Nanobody variants against a bacterial integron gene cassette protein

The target was a bacterial integron gene cassette protein: MNYKVKLSLIVRDVDKTCFCSGSKELNLPFAPFSGLRLHEEMQVYTLAAVGWADHEQCFYGSIEISEELLPDGDLIDMDFLVETAKSTGWVGFNKIHKAQV

The starting binder was a nanobody, numbered sequentially along its chain: QVQLVESGGGLVQAGGSLRLSCAASGFVSSIYEIAWFRRAPGKEREFVAAIIRFTGRIFYTDSVKGRFTISRDHAKNTVSLQMNSLRPEDTAVYYCATQLYGEDKEYWGQGTRVTVSA

Structure prediction before any mutation:
């Protein structure tokens, strides 16, 4: 039994001055839930919100991740996060939005 | 496959208000983000506001925060932008745009013109 799942991913900068968004569609052998950790090659995504859309017969989920400033001063930036997501089938991320400038 | 139509633009004096609407048709069930952008004369298109369909998460650019309100009509897949305390620098063509689940493409409307006179 497979459940259709449509996911949105929001990527924010560390200062929350911009964001971009993308999506992924997948099938899971179980119903997704809030707090589910999806392990991918270089990233773990935690589902924050999950809902069932009865008309569409699928689950919707949302994920938000942010840039990370490492203790040594290196920045895991939005470009890296987006490229990592794209490498495992996420699509979109067509514009970076200035949400707090 | 998705068609977006903006409406509600016009001429208004500074300090006034306008309400823009974006109506979506076609593959509307797959929409996950609806956003407003604007393009002032001689400038590049800039982000104004966005709403994420299922979570209701809302984003604004700083220059409009507190003055503009994005809202969604769940029944008709219509998104509105209430613009209050308008300034001459808000003069632009306003576009709505959308992203669909599983697609690497944005869809754009034709735009609606807003002119704010001093």
């Amino acid at each position: 039994m497979n459940y259709k799942v449509k996911l949105s991913l929001i990527v924010r900068d560390v200062d929350k001055t911009c964001f971009c968004s993308g999506s992924k569609e997948l099938n899971l052998p179980f119903a997704p839930f809030s707090g589910l950790r999806l392990h991918e090659e270089m990233q773990v995504y935690t589902l924050a919100a999950v809902g069932w859309a009865d008309h569409e017969q699928c689950f919707y989920g949302s994920i938000e991740i942010s840039e990370e400033l490492l203790p040594d001063g290196d920045l895991i930036d939005m470009d890296f996060l987006v490229e990592t997501a794209k490498s495992t089938g996420w699509v979109g991320f067509n514009k970076i939005h200035k949400a707090q400038v | 496959q998705v068609q977006l139509v903006e409406s509600g633009g016009g001429l208004v004096q500074a300090g006034g208000s306008l309400r823009l609407s974006c109506a979506a048709s076609g593959f509307v069930s797959s929409i996950y983000e609806i956003a407003w952008f604007r393009r002032a004369p001689g400038k590049e298109r800039e982000f104004v506001a966005a709403i994420i369909r299922f979570t209701g998460r809302i984003f604004y650019t700083d220059s409009v925060k507190g003055r503009f309100t994005i809202s969604r009509d769940h029944a008709k897949n219509t998104v509105s932008l209430q613009m209050n305390s308008l300034r001459p620098e808000d003069t632009a063509v306003y576009y709505c745009a959308t992203q669909l689940y599983g697609e690497d493409k944005e869809y754009w409307g034709q735009g609606t013109r807003v002119t704010v006179s001093a």

All structures and binding effects described here were computed, not measured.

The first candidate carried E33S in the binder's CDR1, where glutamate had hydrogen-bonded to target S21 and H97. In the prediction, this seemed to hurt binding. Serine only grazed S21, probably being too short to reach both partners, and binder Y32 lost its hydrogen bond to the target backbone.

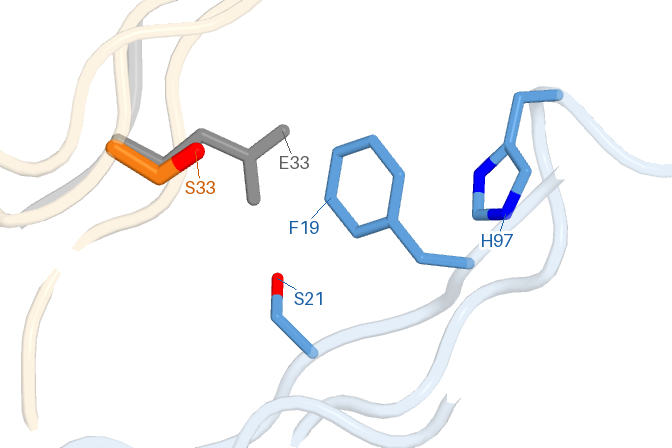
E33S near target F19, S21 and H97, with the old side chain gray, the new one orange and target residues blue. Each close-up shows one of several predicted models, with close polar atoms joined by dashes; the text goes by what most predictions agree on, which may be fewer bonds.

The next candidate paired S30E with Y101K. Binder S30 had merely brushed target K6, whereas Y101, in CDR3, had rested against target K6, L7, S8, S23, E25 and Y60. With both present, the binder's hold was expected to loosen greatly. No reliable pose emerged; losing the broad aromatic contact was a plausible cause, though not an isolated one.

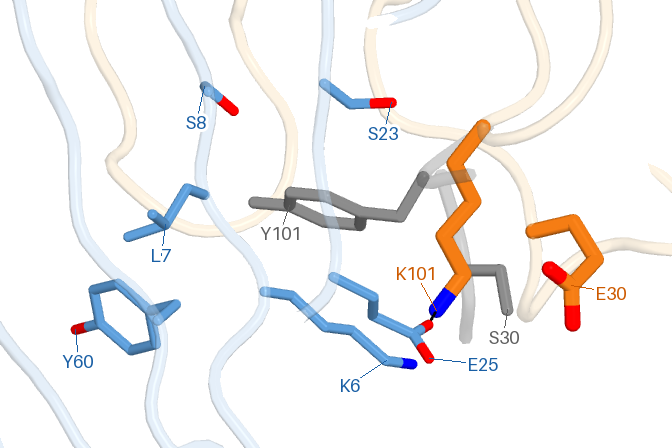
Y101K and S30E with target K6, L7, S8, S23, E25 and Y60.

F54Y and G102Y came together. F54, in CDR2, had leaned on target Y60, and the backbone of G102, in CDR3, had hydrogen-bonded to target S23. The pair shifted predicted binding unfavorably. The new tyrosines bonded to target E56 and E25 respectively, but the S23 bond vanished and binder Y101 left target L7 and Y60, losses that may have outweighed the gains.

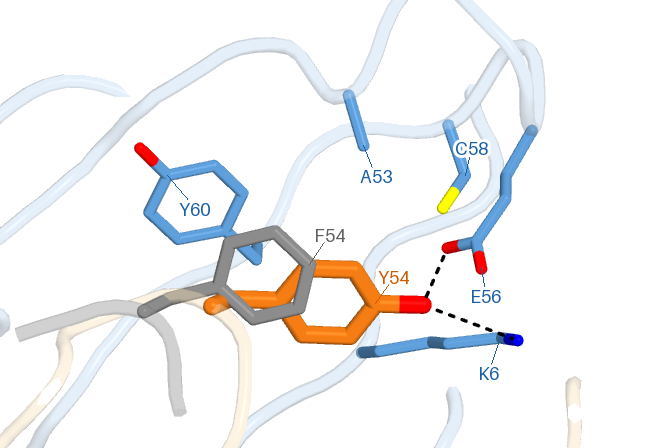
F54Y with target A53, E56 and Y60.

Another candidate combined R57L in CDR2 with K105G in CDR3. R57 had formed a salt bridge with target E64 while lying close to target R12, and K105 had skimmed target N94. Modelling indicated a better binder, which became the best design so far. L57 lightly touched target I10 and E64, and G105 still skimmed N94. Relieving repulsion between the arginines may have been worth more than the salt bridge, although neither change was tried alone.

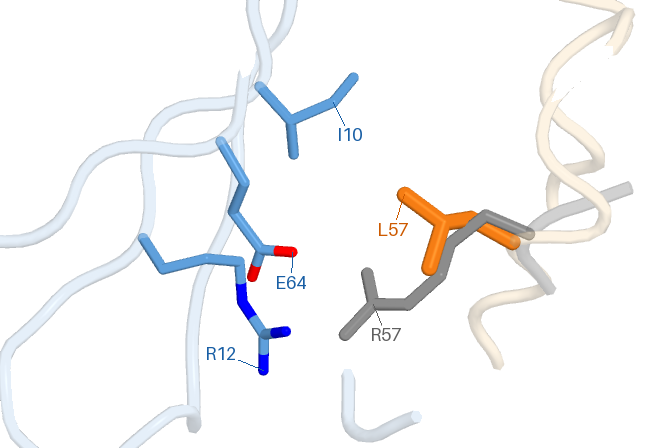
R57L with target I10, R12 and E64.

E33N replaced the CDR1 glutamate, now hydrogen-bonded only to target S21. The computed outlook for binding was strongly negative. Asparagine kept that bond, but the binder shifted on the target. Together with E33S, this suggested that glutamate's length or charge mattered.

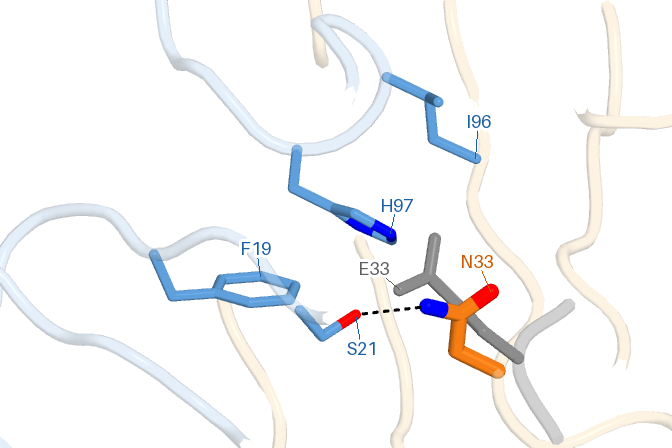
E33N with target F19, S21 and H97.

R53W altered a CDR2 arginine that had no stable target contact in the best design so far. The variant's predicted binding was judged worse. Tryptophan found no lasting partner either, so the contacts did not explain the result.

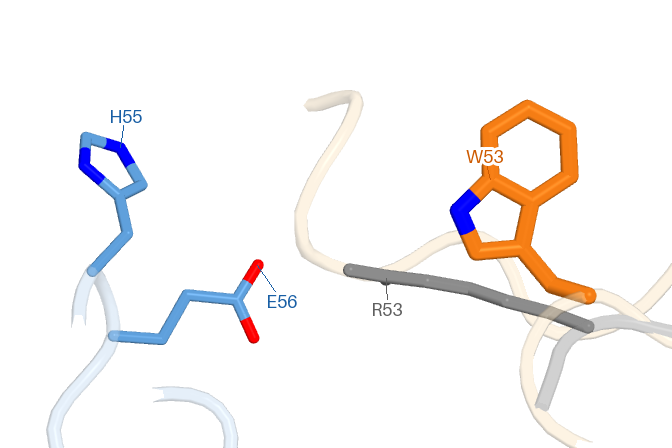
R53W with target H55 and E56.

Y32W enlarged a CDR1 ring that had lain against target S8, G22 and S23 and hydrogen-bonded to the backbone of S21. In the model, it appeared to harm binding. Tryptophan covered S21, G22 and S23 but lost the bond and the S8 contact, perhaps because it was too bulky to settle in the same place.

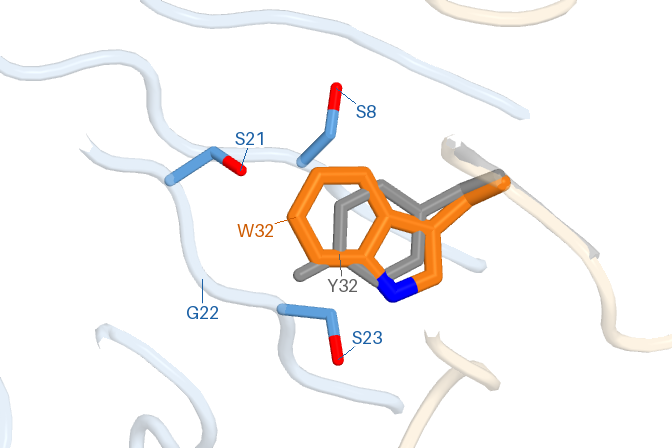
Y32W with target S8, S21, G22 and S23.

Y32R exchanged the same tyrosine for a flexible, charged side chain. The binder's grip was expected to stay about the same, and the change was not kept. Arginine bonded to target S21 and lay along G22 and S23, apparently standing in for the ring, while contacts elsewhere were both gained and lost.

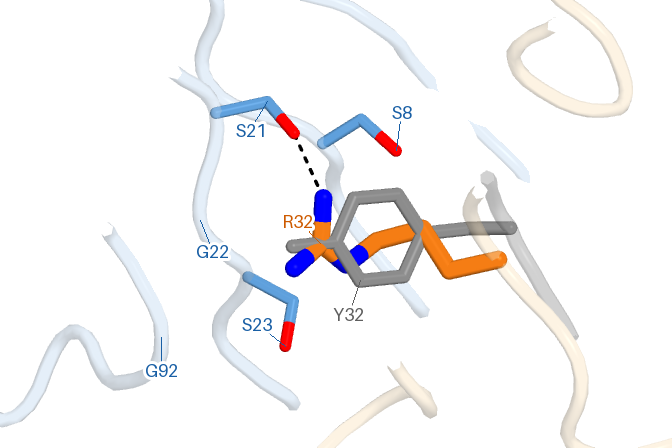
Y32R with target S8, S21, G22 and S23.

Y101R replaced the CDR3 tyrosine, then resting on target K6, L7, S8 and E25. Placed in the best design so far, it moved predicted binding sharply downward. No dependable pose was found, as with lysine earlier, suggesting that a positive chain beside target K6 was a poor substitute for the ring.

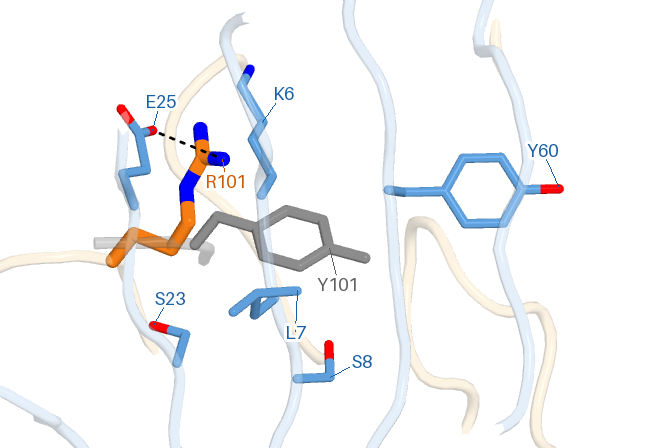
Y101R with target K6, L7, S8 and E25.

Y32L put a smaller, nonpolar side chain where tyrosine had met target S8 and the stretch from S21 to S23. The prediction pointed to a better binder, and this became the best design so far. Leucine fitted against S8, S21 and G22 without the hydrogen bond. Binder R53 gained a bond to target Y60, and binder F54 reached target A49 and V50, so the compact residue may have let CDR2 settle closer.

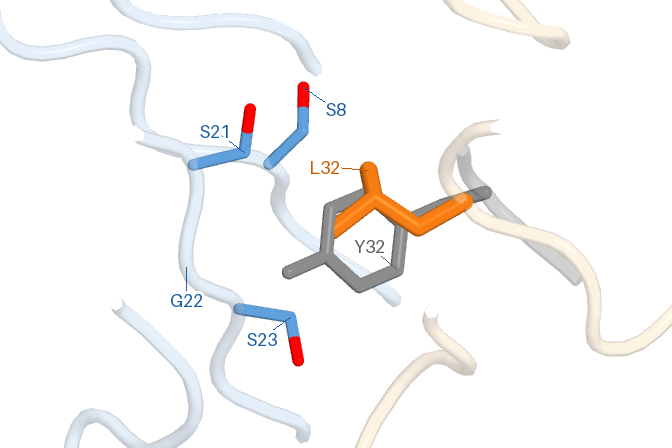
Y32L with target S8, S21, G22 and S23.

F54V shrank the CDR2 residue that now spanned target A49, V50, G51, Y60, G61 and S62. The modelled binding outlook was negative. Valine retained only Y60, probably lacking the reach and flat face needed to cover both strands.

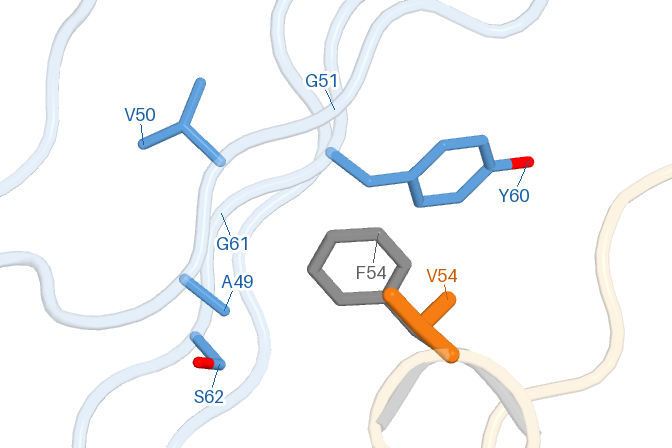
F54V with target A49 to G51 and Y60 to S62.

S29N was combined with G102R. S29, in CDR1, had touched target E56 and bonded through its backbone to target Y60, while G102 had made its backbone bond to target S23. Computed binding was judged far worse, and no trustworthy pose remained. Larger side chains may have crowded these close backbone approaches, but either change could have been responsible.

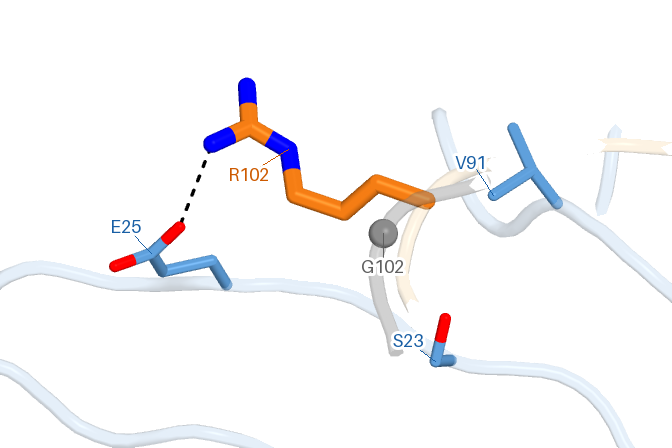
G102R with target S23, E25 and V91.

L32G and L100V trimmed two binder leucines, the first seated on target S8, S21 and G22, the second, in CDR3, scarcely reaching target S23. In the prediction, they seemed to hurt binding badly. G32 had no persistent contact, while V100 still grazed S23. Lost packing at position 32 was the likelier explanation, though the pair was not separated.

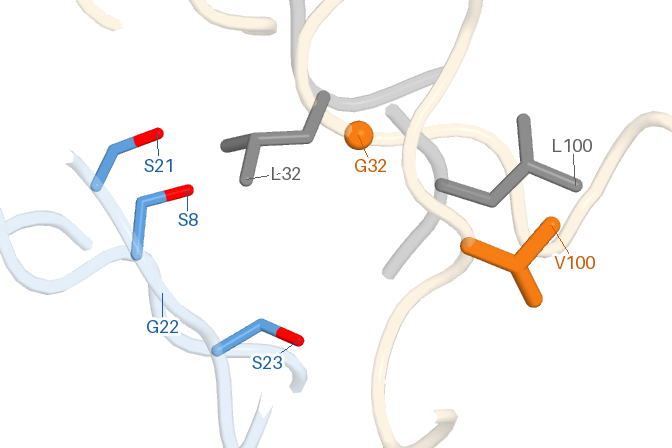
L32G and L100V with target S8, S21, G22 and S23.

F54M and L57I both altered CDR2, where F54 had covered the strands bearing target A49 and Y60, and L57 had come to touch target V101. With these present, the hold was expected to weaken greatly. Methionine kept only Y60, isoleucine just brushed target I10, and binder F59, D62 and K65 lost contacts with target Q100 or V101. Both losses may have contributed.

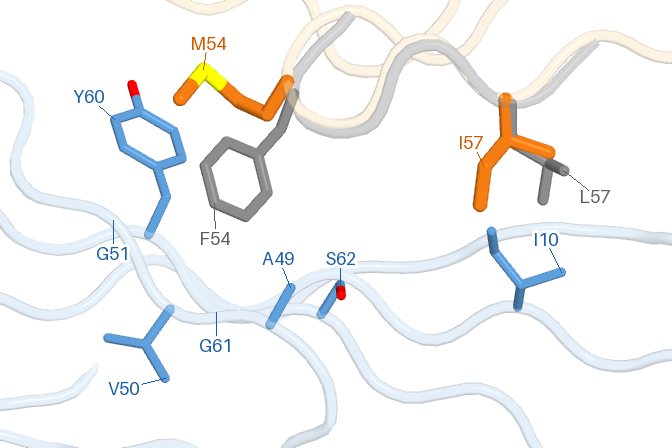
F54M and L57I with target I10, A49 to G51 and Y60 to S62.

Y101N substituted a small amide for the ring lying on target K6, L7, S8, S23 and Y60. It shifted modelled binding very unfavorably. Asparagine kept K6 and S23 and bonded to the L7 backbone, but no longer covered S8 or Y60, and binder R53 and F54 also lost contacts. A hydrogen bond apparently could not replace the ring's breadth.

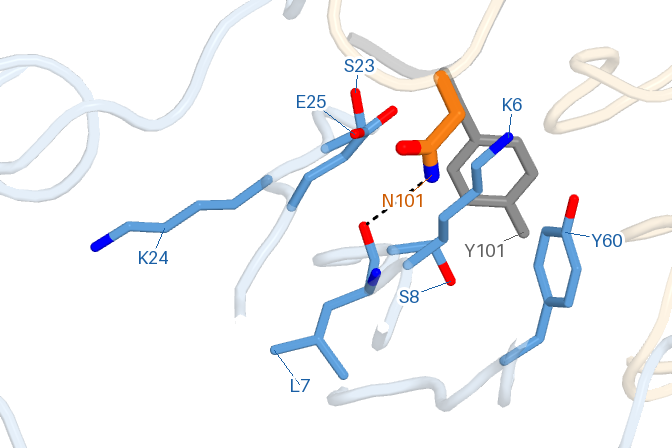
Y101N with target K6, L7, S8, S23 and Y60.

D104F replaced a CDR3 aspartate that had hydrogen-bonded to the backbone of target G92. The calculation indicated a far worse binder. Phenylalanine rested on target V91 but could not make that bond, suggesting that this loop needed a polar partner.

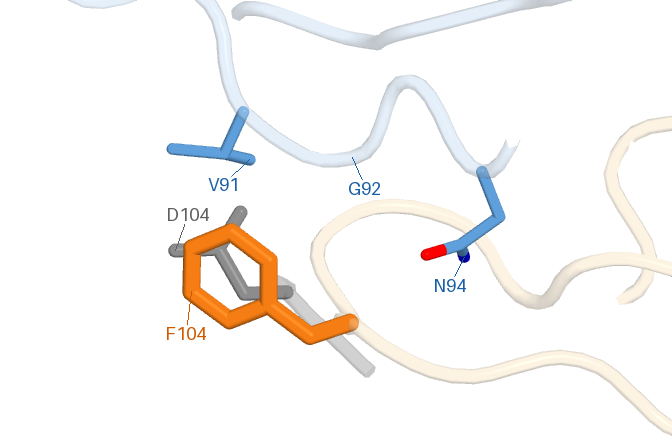
D104F with target V91, G92 and N94.

G105S added a small side chain where the binder's backbone had bonded to target N94. The predicted binding outlook was about neutral, and glycine stayed. Serine made only glancing contact with N94, so the bond probably contributed little.

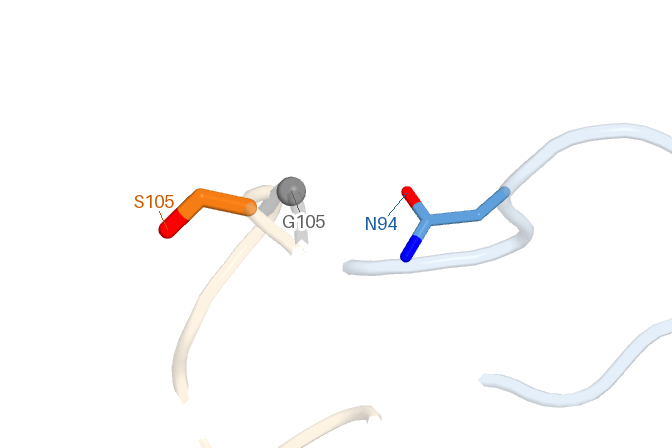
G105S with target N94.

I52F introduced a ring in CDR2, where isoleucine had touched target I10. Its computed binding was judged better, making it the best design so far. Phenylalanine kept I10 and extended to target F19 and S21, plausibly filling spare room over a largely hydrophobic patch. Binder F59 gained contacts with target I10 and A99, and binder Q99 regained a hydrogen bond to target S21.

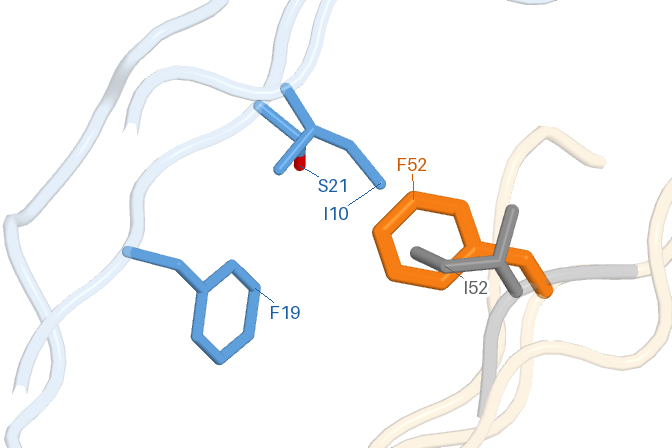
I52F with target I10, F19 and S21.

Q99W replaced that CDR3 glutamine, which had bonded to both the backbone and side chain of target S21. In the model, it seemed to damage binding severely. Tryptophan instead bonded to target N94 and leaned on target H97, while binder L32, L57 and D104 each lost packing. Its bulk and the missing S21 bonds probably both counted.

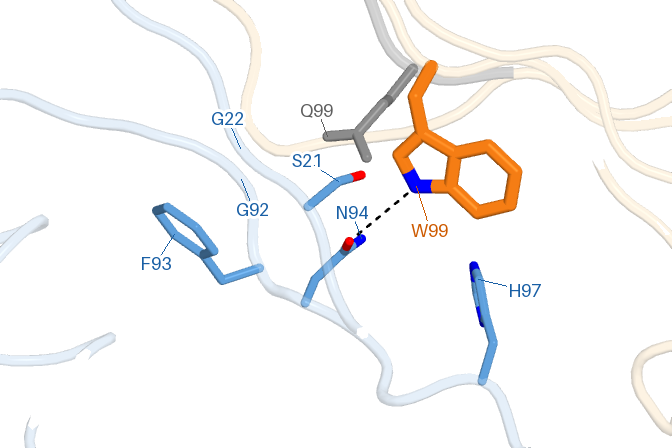
Q99W with target S21, N94 and H97.

The best design overall carried Y32L, I52F, R57L and K105G, had a confidently modelled interface, and was predicted to bind far better than the start: QVQLVESGGGLVQAGGSLRLSCAASGFVSSILEIAWFRRAPGKEREFVAAIFRFTGLIFYTDSVKGRFTISRDHAKNTVSLQMNSLRPEDTAVYYCATQLYGEDGEYWGQGTRVTVSA

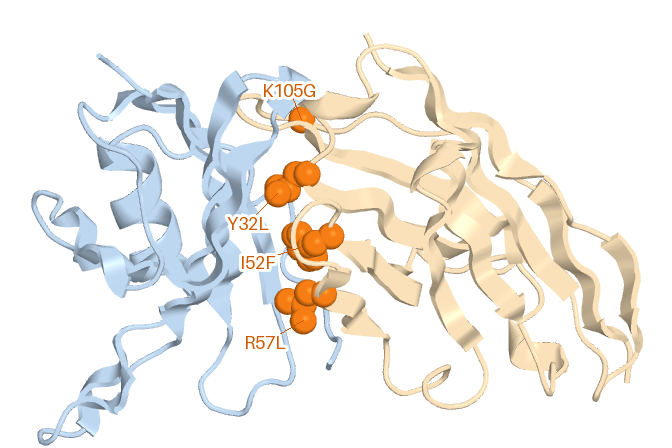
The final complex, with the target pale blue, the binder pale orange and side chains differing from the start as orange spheres.

Against this target, the predictions favored aromatic side chains lying across the strands: binder Y101 on target K6 to S8, S23 and Y60, binder F54 on target A49 to G51 and Y60, and binder F52 on target I10 and F19, alongside binder F59. At binder position 32 they preferred a medium, nonpolar leucine to a large ring. They also favored binder L57 and G105, introduced together, over the original positive residues, one of which had faced target R12.

Among polar contacts, the predictions favored keeping binder Q99 for target S21 and binder D104 for the backbone of target G92. Evidence for keeping binder S29 and G102 small came only from paired changes, while binder E33 and R53 were best left alone for reasons the contacts did not fully explain. The changes to avoid were removing the rings at binder positions 54 and 101, shortening E33, and putting bulky aromatics in place of the hydrogen-bonding side chains at 99 and 104.